User: This patch of an ATP-binding cassette protein poses an awkward chemical problem. Greasy residues such as Phe11, Val50, Leu70, Phe98 and Leu101 lie among positive charges (Lys9, Arg45, Arg52, Arg74, Arg145) and loops with exposed backbone. A binder has to cover the grease without stranding the polar groups. The sequences are these.
Target, ATP-binding cassette domain-containing protein from Pseudomonadota: MIEATHLYKHFGALTAVRDVSLRAADGRITGLLGPNGAGKSTTLRMLYTVLRPDAGDALIDGHSTVRSPLQAARRLGVLTHGAAIYPNLTARENILYFGALHGLTRAAARERAAELVGLLEMEEFADRRAKGFSQGERVKTALARALVHRPRNLVLDEPTNGLDVIAVRALRRLSRRPSLL
Starting binder, 65 residues: SIIDDIIEIVKEPDEEALIELVKKYPDNKNLKFFVERYFEAGIDSKEMKRSFAEHLLDIIKEAEQ

Here is the predicted structure of the unmutated complex.
Amino acid sequence: MIEATHLYKHFGALTAVRDVSLRAADGRITGLLGPNGAGKSTTLRMLYTVLRPDAGDALIDGHSTVRSPLQAARRLGVLTHGAAIYPNLTARENILYFGALHGLTRAAARERAAELVGLLEMEEFADRRAKGFSQGERVKTALARALVHRPRNLVLDEPTNGLDVIAVRALRRLSRRPSLL
Amino acid sequence: SIIDDIIEIVKEPDEEALIELVKKYPDNKNLKFFVERYFEAGIDSKEMKRSFAEHLLDIIKEAEQ
């Protein structure tokens, strides 16, 4: 569950986020609506702990991004439009690297990577270097990286066309009642 | 110390300083993880960079407790 309460963010005189509250319940797809420049990306960046809120709080599975940001971040997968994967690593190596960053043992990361390769239908390219991947191959690799630590919550920040469909399908196969925002 | 180094980045936010910080502390997986999220987020204003550095300071302090 993702739960934000009265989030505020200022950059100088600009109030980028003013009193934003939202809830992404388990088992639901929740959209963040508004015109471009309405602070949607700034709100998401506070949820995945890149930006510190000036006021309010956000909870990821009950863990505050303000008071316990490390615990909150471990319960969240993030996929951005820029999805920068490491081009000199294979798709599998990209997944394993992020598994290690999340503290998975080598054995646990290998097992999880194999599971994600199967679920996302990555068998044909998993052991090729990511340099020169198609958009679909890059998106699957980035999504697998976001899911390696078994988060119950996923955030899509400016997803490309069709990415939300791929993410929804993957989450349904991997988790009961995921939160997707 | 890593805390002192992050405090200097808060004073003068700079992406190269974040890269050098990760190189200086290569065994700190929490540092690597949050710097990676910073680059994935694509923030580009000095105030956003300062906000990240302030939050990174809190994260590293939490990890050392």
How does the starting binder meet the site?

Reply: With two helices. Helix 3 runs from Asn30 to Ala41 along Leu70, Leu101, Tyr86 and Arg145 of the target; helix 4, from Glu47 to Glu62, covers Phe11, Val50, Arg52 and Pro69. Ile43 sits in the loop between them. Structures and rankings here all come from computation, and no experiment has tested them.

User: Start with one substitution in helix 3, Lys32Gly. What happens?

Reply: It ranks about the same, so the running best stays as it was. Lys32 lays its chain against the target's Leu101, and Gly32, with no side chain, hardly meets that leucine. The lysine's contact probably contributes little, since its charge has no partner there.

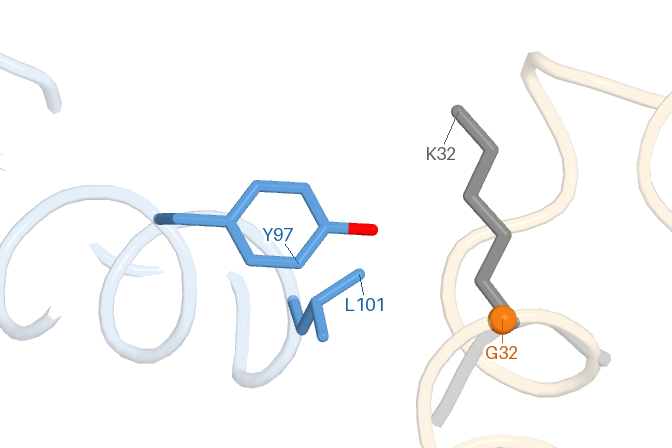
Lys32Gly near the target's Tyr97 and Leu101, with the old side chain in gray, the new one in orange and target residues in blue. These views use one predicted model apiece and draw its polar contacts as dashes; only those that persist from model to model count as bonds in the text.

User: Now helix 4 of the same starting binder, with Ser51Ala alone. Does it matter?

Reply: Yes, the variant ranks worse and is set aside. Ser51 hydrogen-bonds to the target's Lys9 and to the backbone of Arg52. Alanine can do neither with its side chain, and losing that polarity may explain the drop. The model doesn't settle on a reliable placement for this variant, though, so its new contacts can't be read.

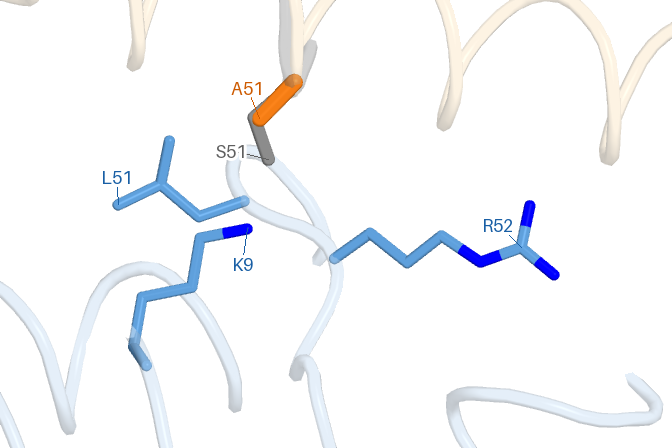
Ser51Ala, laid onto the earlier design's pose, near the target's Lys9, Leu51 and Arg52.

User: The next trial makes three substitutions together: Arg37Met and Ala41Ser in helix 3, and His55Asn in helix 4. How does the trio fare?

Reply: It ranks better and becomes the running best, all three changes included. Arg37 packs on the target's Tyr48 and bonds to the backbone of Leu76; Met37 keeps Tyr48 and adds Val78. Residue 41 still pairs through its own backbone with Arg45, and still packs on Val50. His55 touches Thr49, Arg52 and Pro69 and bonds to Thr65's backbone, whereas Asn55 bonds to the backbone of Thr49 and packs on Arg52. An uncharged methionine plausibly suits the Tyr48 and Val78 surface, but the trial can't divide the credit.

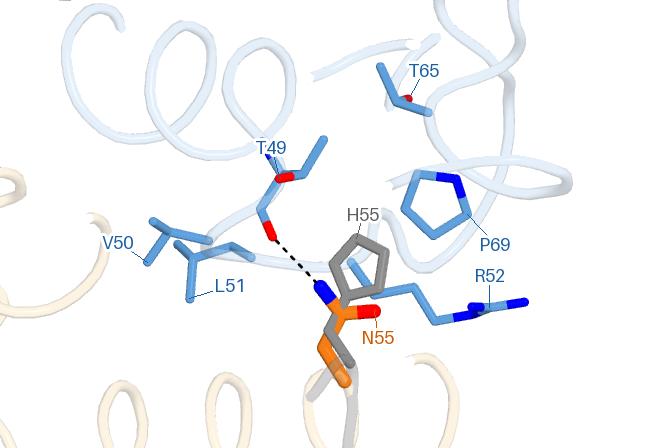
His55Asn near the target's Thr49, Arg52, Thr65 and Pro69.

User: On that new background, helix 4 takes three larger aromatic residues: Met48Phe, Ser51Tyr and Glu62Tyr. Is bulk welcome?

Reply: Not in this combination, which ranks far worse and is dropped. Before the change, Met48 packs on the target's Phe11, Ser51 bonds to Lys9, and Glu62 only grazes Arg67 and Pro69. Afterwards the predicted placement is too uncertain to interpret. Three bulky rings may be too much for a closely packed helix face, but which one does the harm is unknown.

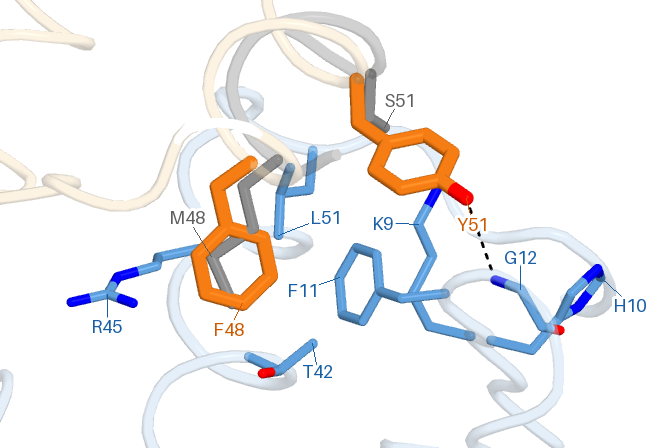
Ser51Tyr and Met48Phe near the target's Lys9, Phe11, Arg45 and Leu51.

User: Return to the running best and try Glu40Asp in helix 3 with Ser51Ala and Asp58Arg in helix 4. Ser51Ala is back, in new company. What now?

Reply: This time the modelled interaction gets stronger, and all three substitutions are carried forward. Asp40 keeps the salt bridge to the target's Arg145 and the backbone pairing with Thr80, then adds packing on Ala83 and a bond to Ala84's backbone. Ala51 gives up the Lys9 bond. Asp58 has a salt bridge with Arg52; Arg58 instead packs on that arginine, despite the like charge, and bonds to the backbone of Val66. The shorter acid's extra contacts are a likely benefit, though the trio hides each share. It also doesn't show that Ala51 helps by itself.

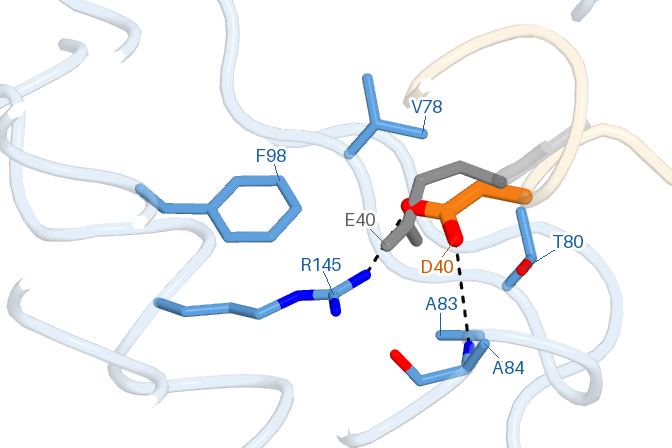
Glu40Asp near the target's Thr80, Ala83, Ala84 and Arg145.

User: Position 40 again, now Asp40Met, together with Phe52Leu and Ala63Ser in helix 4. Does more grease help?

Reply: The trio is predicted to weaken binding, so the running best is kept. Met40 packs on the target's Phe98 and Arg145 but loses the salt bridge to Arg145 and the bond to Ala84's backbone. Leu52 only brushes Val50, where Phe52 packs properly. Residue 63 goes from a faint touch on Leu70 to no steady contact. An uncharged side chain can't answer Arg145's charge, which is a reasonable partial explanation.

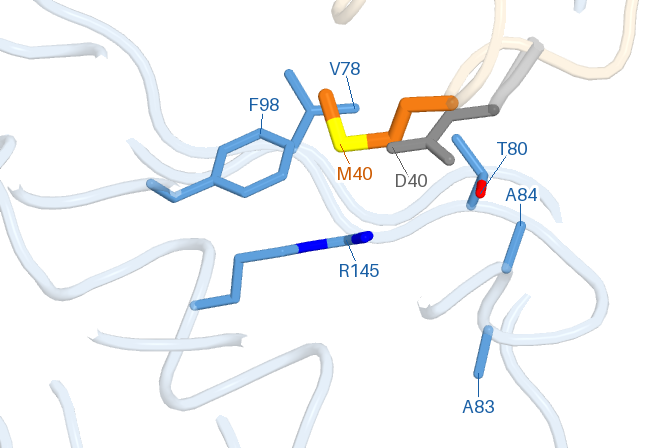
Asp40Met near the target's Ala83, Ala84, Phe98 and Arg145.

User: Next come Tyr38Leu and Ser41Tyr in helix 3, with Ala63Val near the end of helix 4. What does the model say?

Reply: It ranks this combination far worse, and none of it is kept. Tyr41 reaches more of the target, packing on Tyr48, Val50, Val78 and Thr80, but the backbone pairing between residue 41 and Arg45 disappears. Glu36 also loses its packing on Phe98, and Met37 its packing on Val78. Residues 38 and 63 barely meet the target before or after. Tyrosine's bulk may push this stretch out of place, so its added contacts come at a cost.

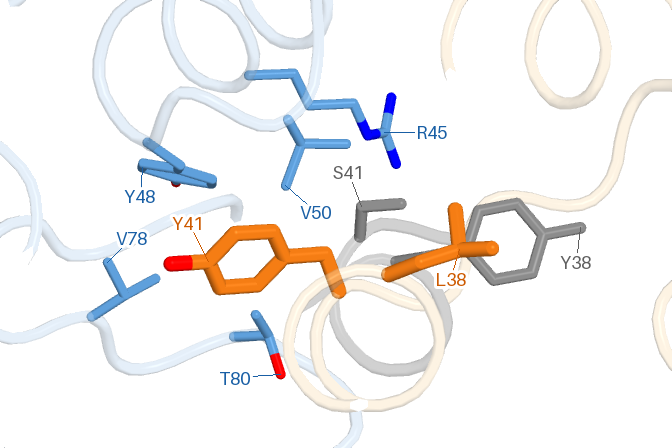
Ser41Tyr and Tyr38Leu near the target's Arg45, Tyr48, Val50 and Thr80.

User: Then Lys32Gly returns, with Glu36His in helix 3 and Glu47Ile at the start of helix 4. Any movement?

Reply: Hardly any: the trio ranks level with the running best, which is left unchanged. Gly32 again gives up most of the contact with the target's Leu101. Glu36 bonds to Tyr86 and Tyr97; His36 keeps Tyr86 and picks up Arg145 in place of Tyr97. Ile47 packs on Phe11 as Glu47 does. Histidine is also polar, which may be why it can stand in at position 36, although offsetting effects can't be excluded.

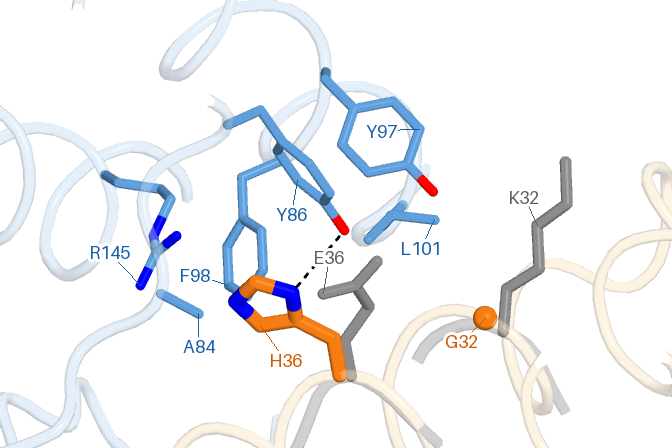
Glu36His and Lys32Gly near the target's Tyr86, Tyr97, Leu101 and Arg145.

User: What about Ile43Met in the loop, with Ala51Ser and Phe52Tyr in helix 4?

Reply: That set ranks worse and goes no further. Met43 trades packing on the target's Arg45 for Val50 while keeping Leu51. Ser51 recovers its bond to Lys9, and Tyr52 packs on Val50 just as Phe52 does. Elsewhere, Ser41 loses its packing on Val50. Regaining the Lys9 bond doesn't rescue the trio, and the contacts don't clearly show what holds it back.

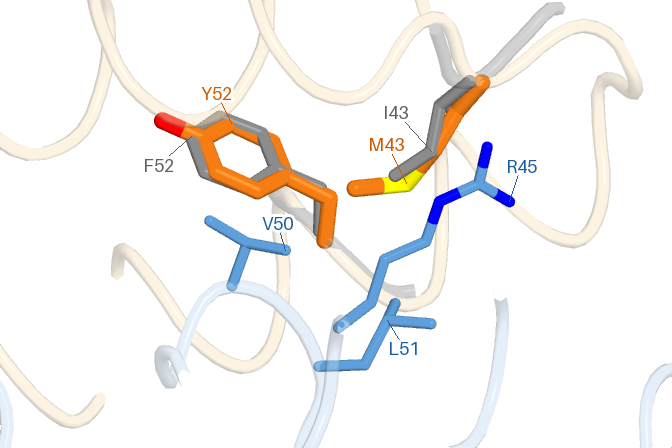
Ile43Met and Phe52Tyr near the target's Arg45, Val50 and Leu51.

User: Now a single substitution in helix 3, Phe34Lys, which puts a charge where a ring was. Does the running best survive it?

Reply: No, Lys34 ranks better and replaces it. Because the change is made alone, the credit belongs to this position. Phe34 packs on the target's Leu70, while Lys34 bonds to both the side chain and the backbone of Thr49. A long polar chain probably suits that threonine better than a ring that can offer it no hydrogen bond.

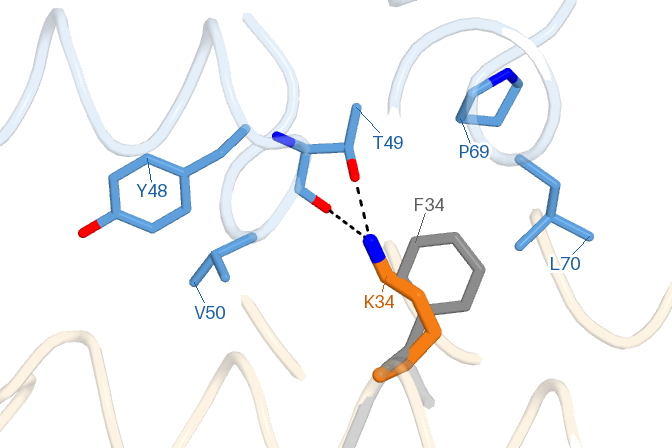
Phe34Lys near the target's Thr49, Pro69 and Leu70.

User: With Lys34 in place, try Lys32Ile in helix 3 plus Phe52Tyr and Glu62Gln in helix 4. Where does that land?

Reply: Higher: the trio is predicted to strengthen binding, and all of it joins the running best. Ile32 packs on the target's Leu101, as Lys32 does, but without a charge beside the grease. Tyr52 keeps the packing on Val50. Gln62 bonds to the backbone of Arg67, which Glu62 merely grazes. Lys29 also gains a bond to Ala100's backbone. Matching isoleucine to leucine is sensible chemistry, yet the gain can't be assigned to any one change.

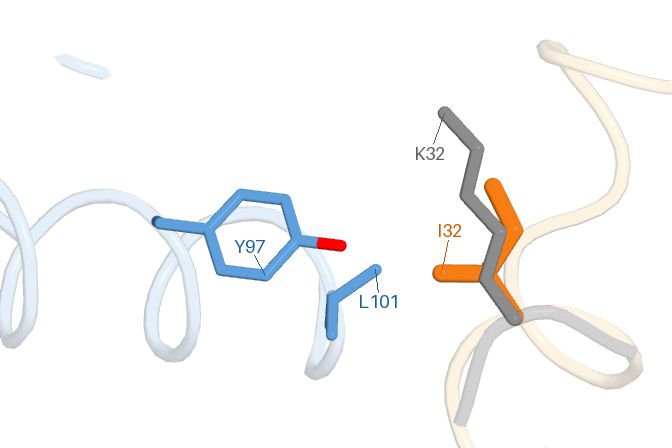
Lys32Ile near the target's Tyr97 and Leu101.

User: Arg58 faces a target arginine. Does Arg58Lys, on its own, change anything?

Reply: Very little; it ranks about the same and isn't adopted. Lys58 still packs on the target's Arg52, again with like charges close together, but lacks the bond to Val66's backbone. That bond therefore seems to count for little in the prediction.

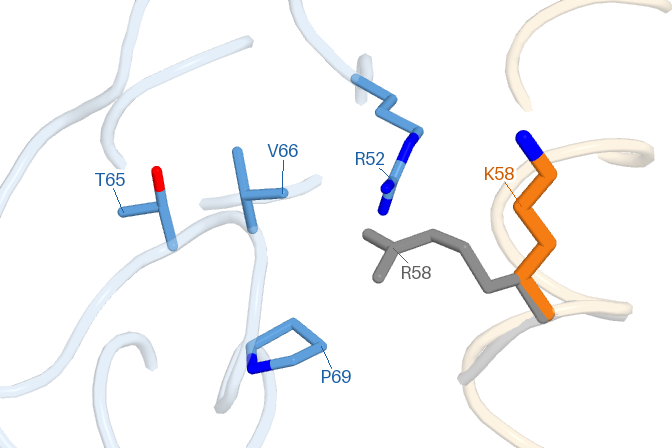
Arg58Lys near the target's Arg52, Thr65, Val66 and Pro69.

User: Three substitutions in helix 3 follow: Glu36Asn, Met37Val and Ser41Lys. What is the verdict?

Reply: Far worse, so the running best holds. Asn36 keeps its bond to the target's Tyr86 but loses Tyr97. Val37 only skims Tyr48, which Met37 packs against. Lys41 packs on Tyr48 and Thr80, and the backbone pairing with Arg45 is gone. Asp40 loses its bond to Ala84's backbone as well. Placing a positive lysine near Arg45 is a plausible part of the trouble, with shorter side chains at 36 and 37 perhaps adding to it.

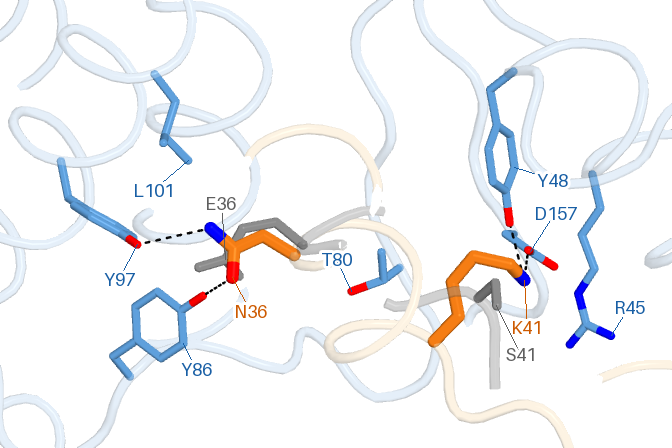
Ser41Lys and Glu36Asn near the target's Arg45, Tyr48, Thr80 and Tyr86.

User: And in helix 4, Met48Glu, Tyr52Phe and Ala53Val together?

Reply: The ranking is about the same, and the running best stands. Glu48 packs on the target's Phe11, as Met48 does, and forms a salt bridge with Arg45. Phe52 packs on Val50 just like Tyr52, and residue 53 has no steady contact either way. Opposite charges explain the new salt bridge, but nothing in the contacts says why it brings no overall gain.

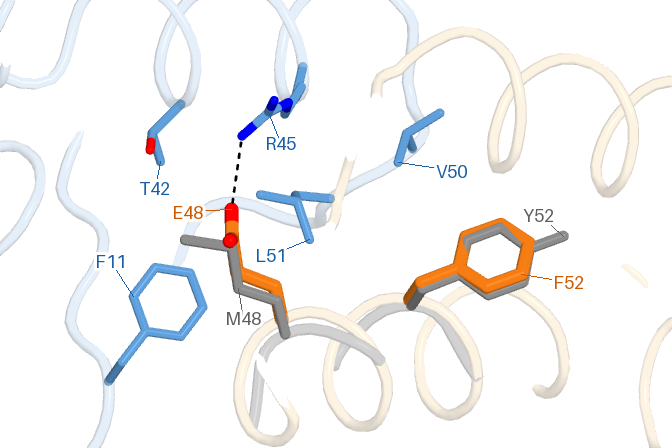
Met48Glu and Tyr52Phe near the target's Phe11, Arg45 and Val50.

User: Consider Ile32Asn in helix 3, with Glu47Arg and Arg58His in helix 4. Better or worse?

Reply: Worse, and the three are discarded. Asn32 barely touches the target's Leu101, where Ile32 packs. Arg47 still packs on Phe11 but bonds to that residue's backbone instead of Gly12's. His58 packs on Arg52 without the bond to Val66. A polar asparagine is a poor match for a leucine, which may account for part of the loss.

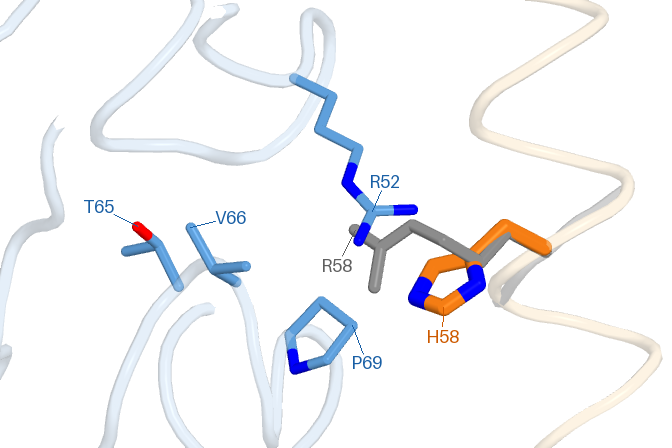
Arg58His near the target's Arg52, Thr65 and Val66.

User: Then Lys29Ile and Phe33Pro in helix 3, with Glu47Asp in helix 4. How does that go?

Reply: The modelled interaction gets much weaker, and the running best is unchanged. Ile29 packs on the target's Leu101 but loses the bond to Ala100's backbone. Pro33 abandons the packing that Phe33 makes on Ala73, Arg74 and His102. Asp47 loses touch with Phe11 and Gly12. Nearby, Asn30 drops its bond to Arg74 and Ile32 its packing on Leu101. Proline tends to disrupt a helix, which would fit such widespread losses, though the three changes aren't separated.

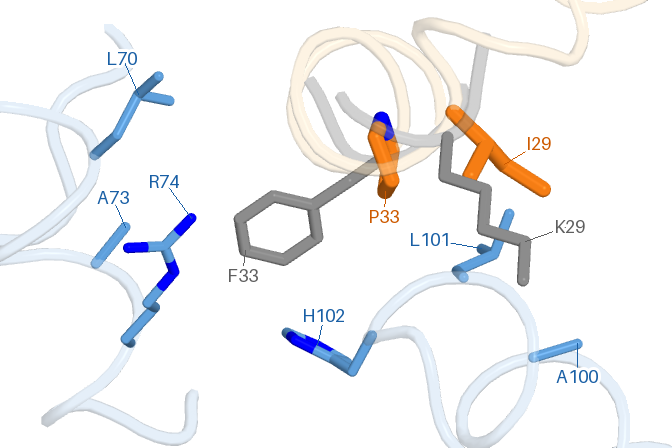
Lys29Ile and Phe33Pro near the target's Ala73, Arg74, Leu101 and His102.

User: So which design finishes on top?

Reply: The one from the trial that brought in Ile32, Tyr52 and Gln62. It also carries Lys34, Met37, Asp40, Ser41, Ala51, Asn55 and Arg58, and it ranks far better than the starting binder.
Best design: SIIDDIIEIVKEPDEEALIELVKKYPDNKNLIFKVEMYFDSGIDSKEMKRAYAENLLRIIKQAEQ

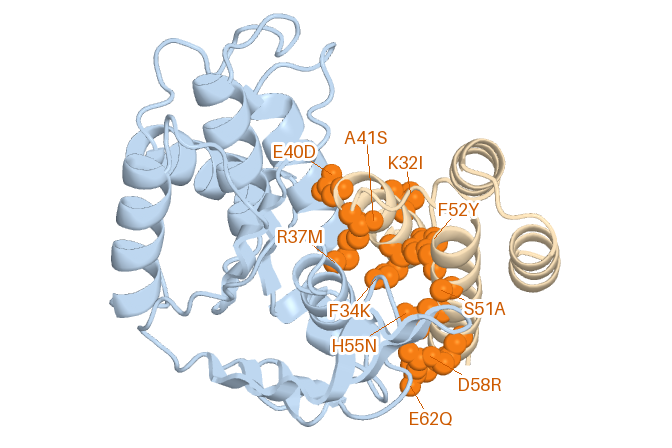
The whole complex, target in pale blue and binder in pale orange, with side chains that differ from the start as orange spheres.

User: What, then, does this target want from a binder?

Reply: The predictions favor a helix 3 that alternates grease with well-placed polar groups. Position 34 gives the clearest lesson: a lysine that can bond to Thr49 beats phenylalanine. Position 32 tolerates glycine, but isoleucine against Leu101 appears in a winning set and asparagine in a losing one. Phe33 covers Ala73, Arg74 and His102, and proline there is best avoided. Position 40 favors a short acid for Arg145 and the Ala84 backbone, and position 36 a polar side chain that reaches Tyr86, with glutamate or histidine faring better than asparagine. Methionine suits 37. Position 41 seems to need something small, since both tyrosine and lysine coincide with losing the Arg45 pairing.

In helix 4, position 47 should keep contact with Phe11, and an aromatic at 52 should cover Val50. Arginine or lysine serves equally at 58, despite Arg52. Asn55 and Gln62 offer polar bonds to loop backbone. Position 51 remains unsettled: alanine alone hurts the starting binder, yet it belongs to a later winning set. Most of these lessons rest on grouped substitutions, so they are leads to test one at a time.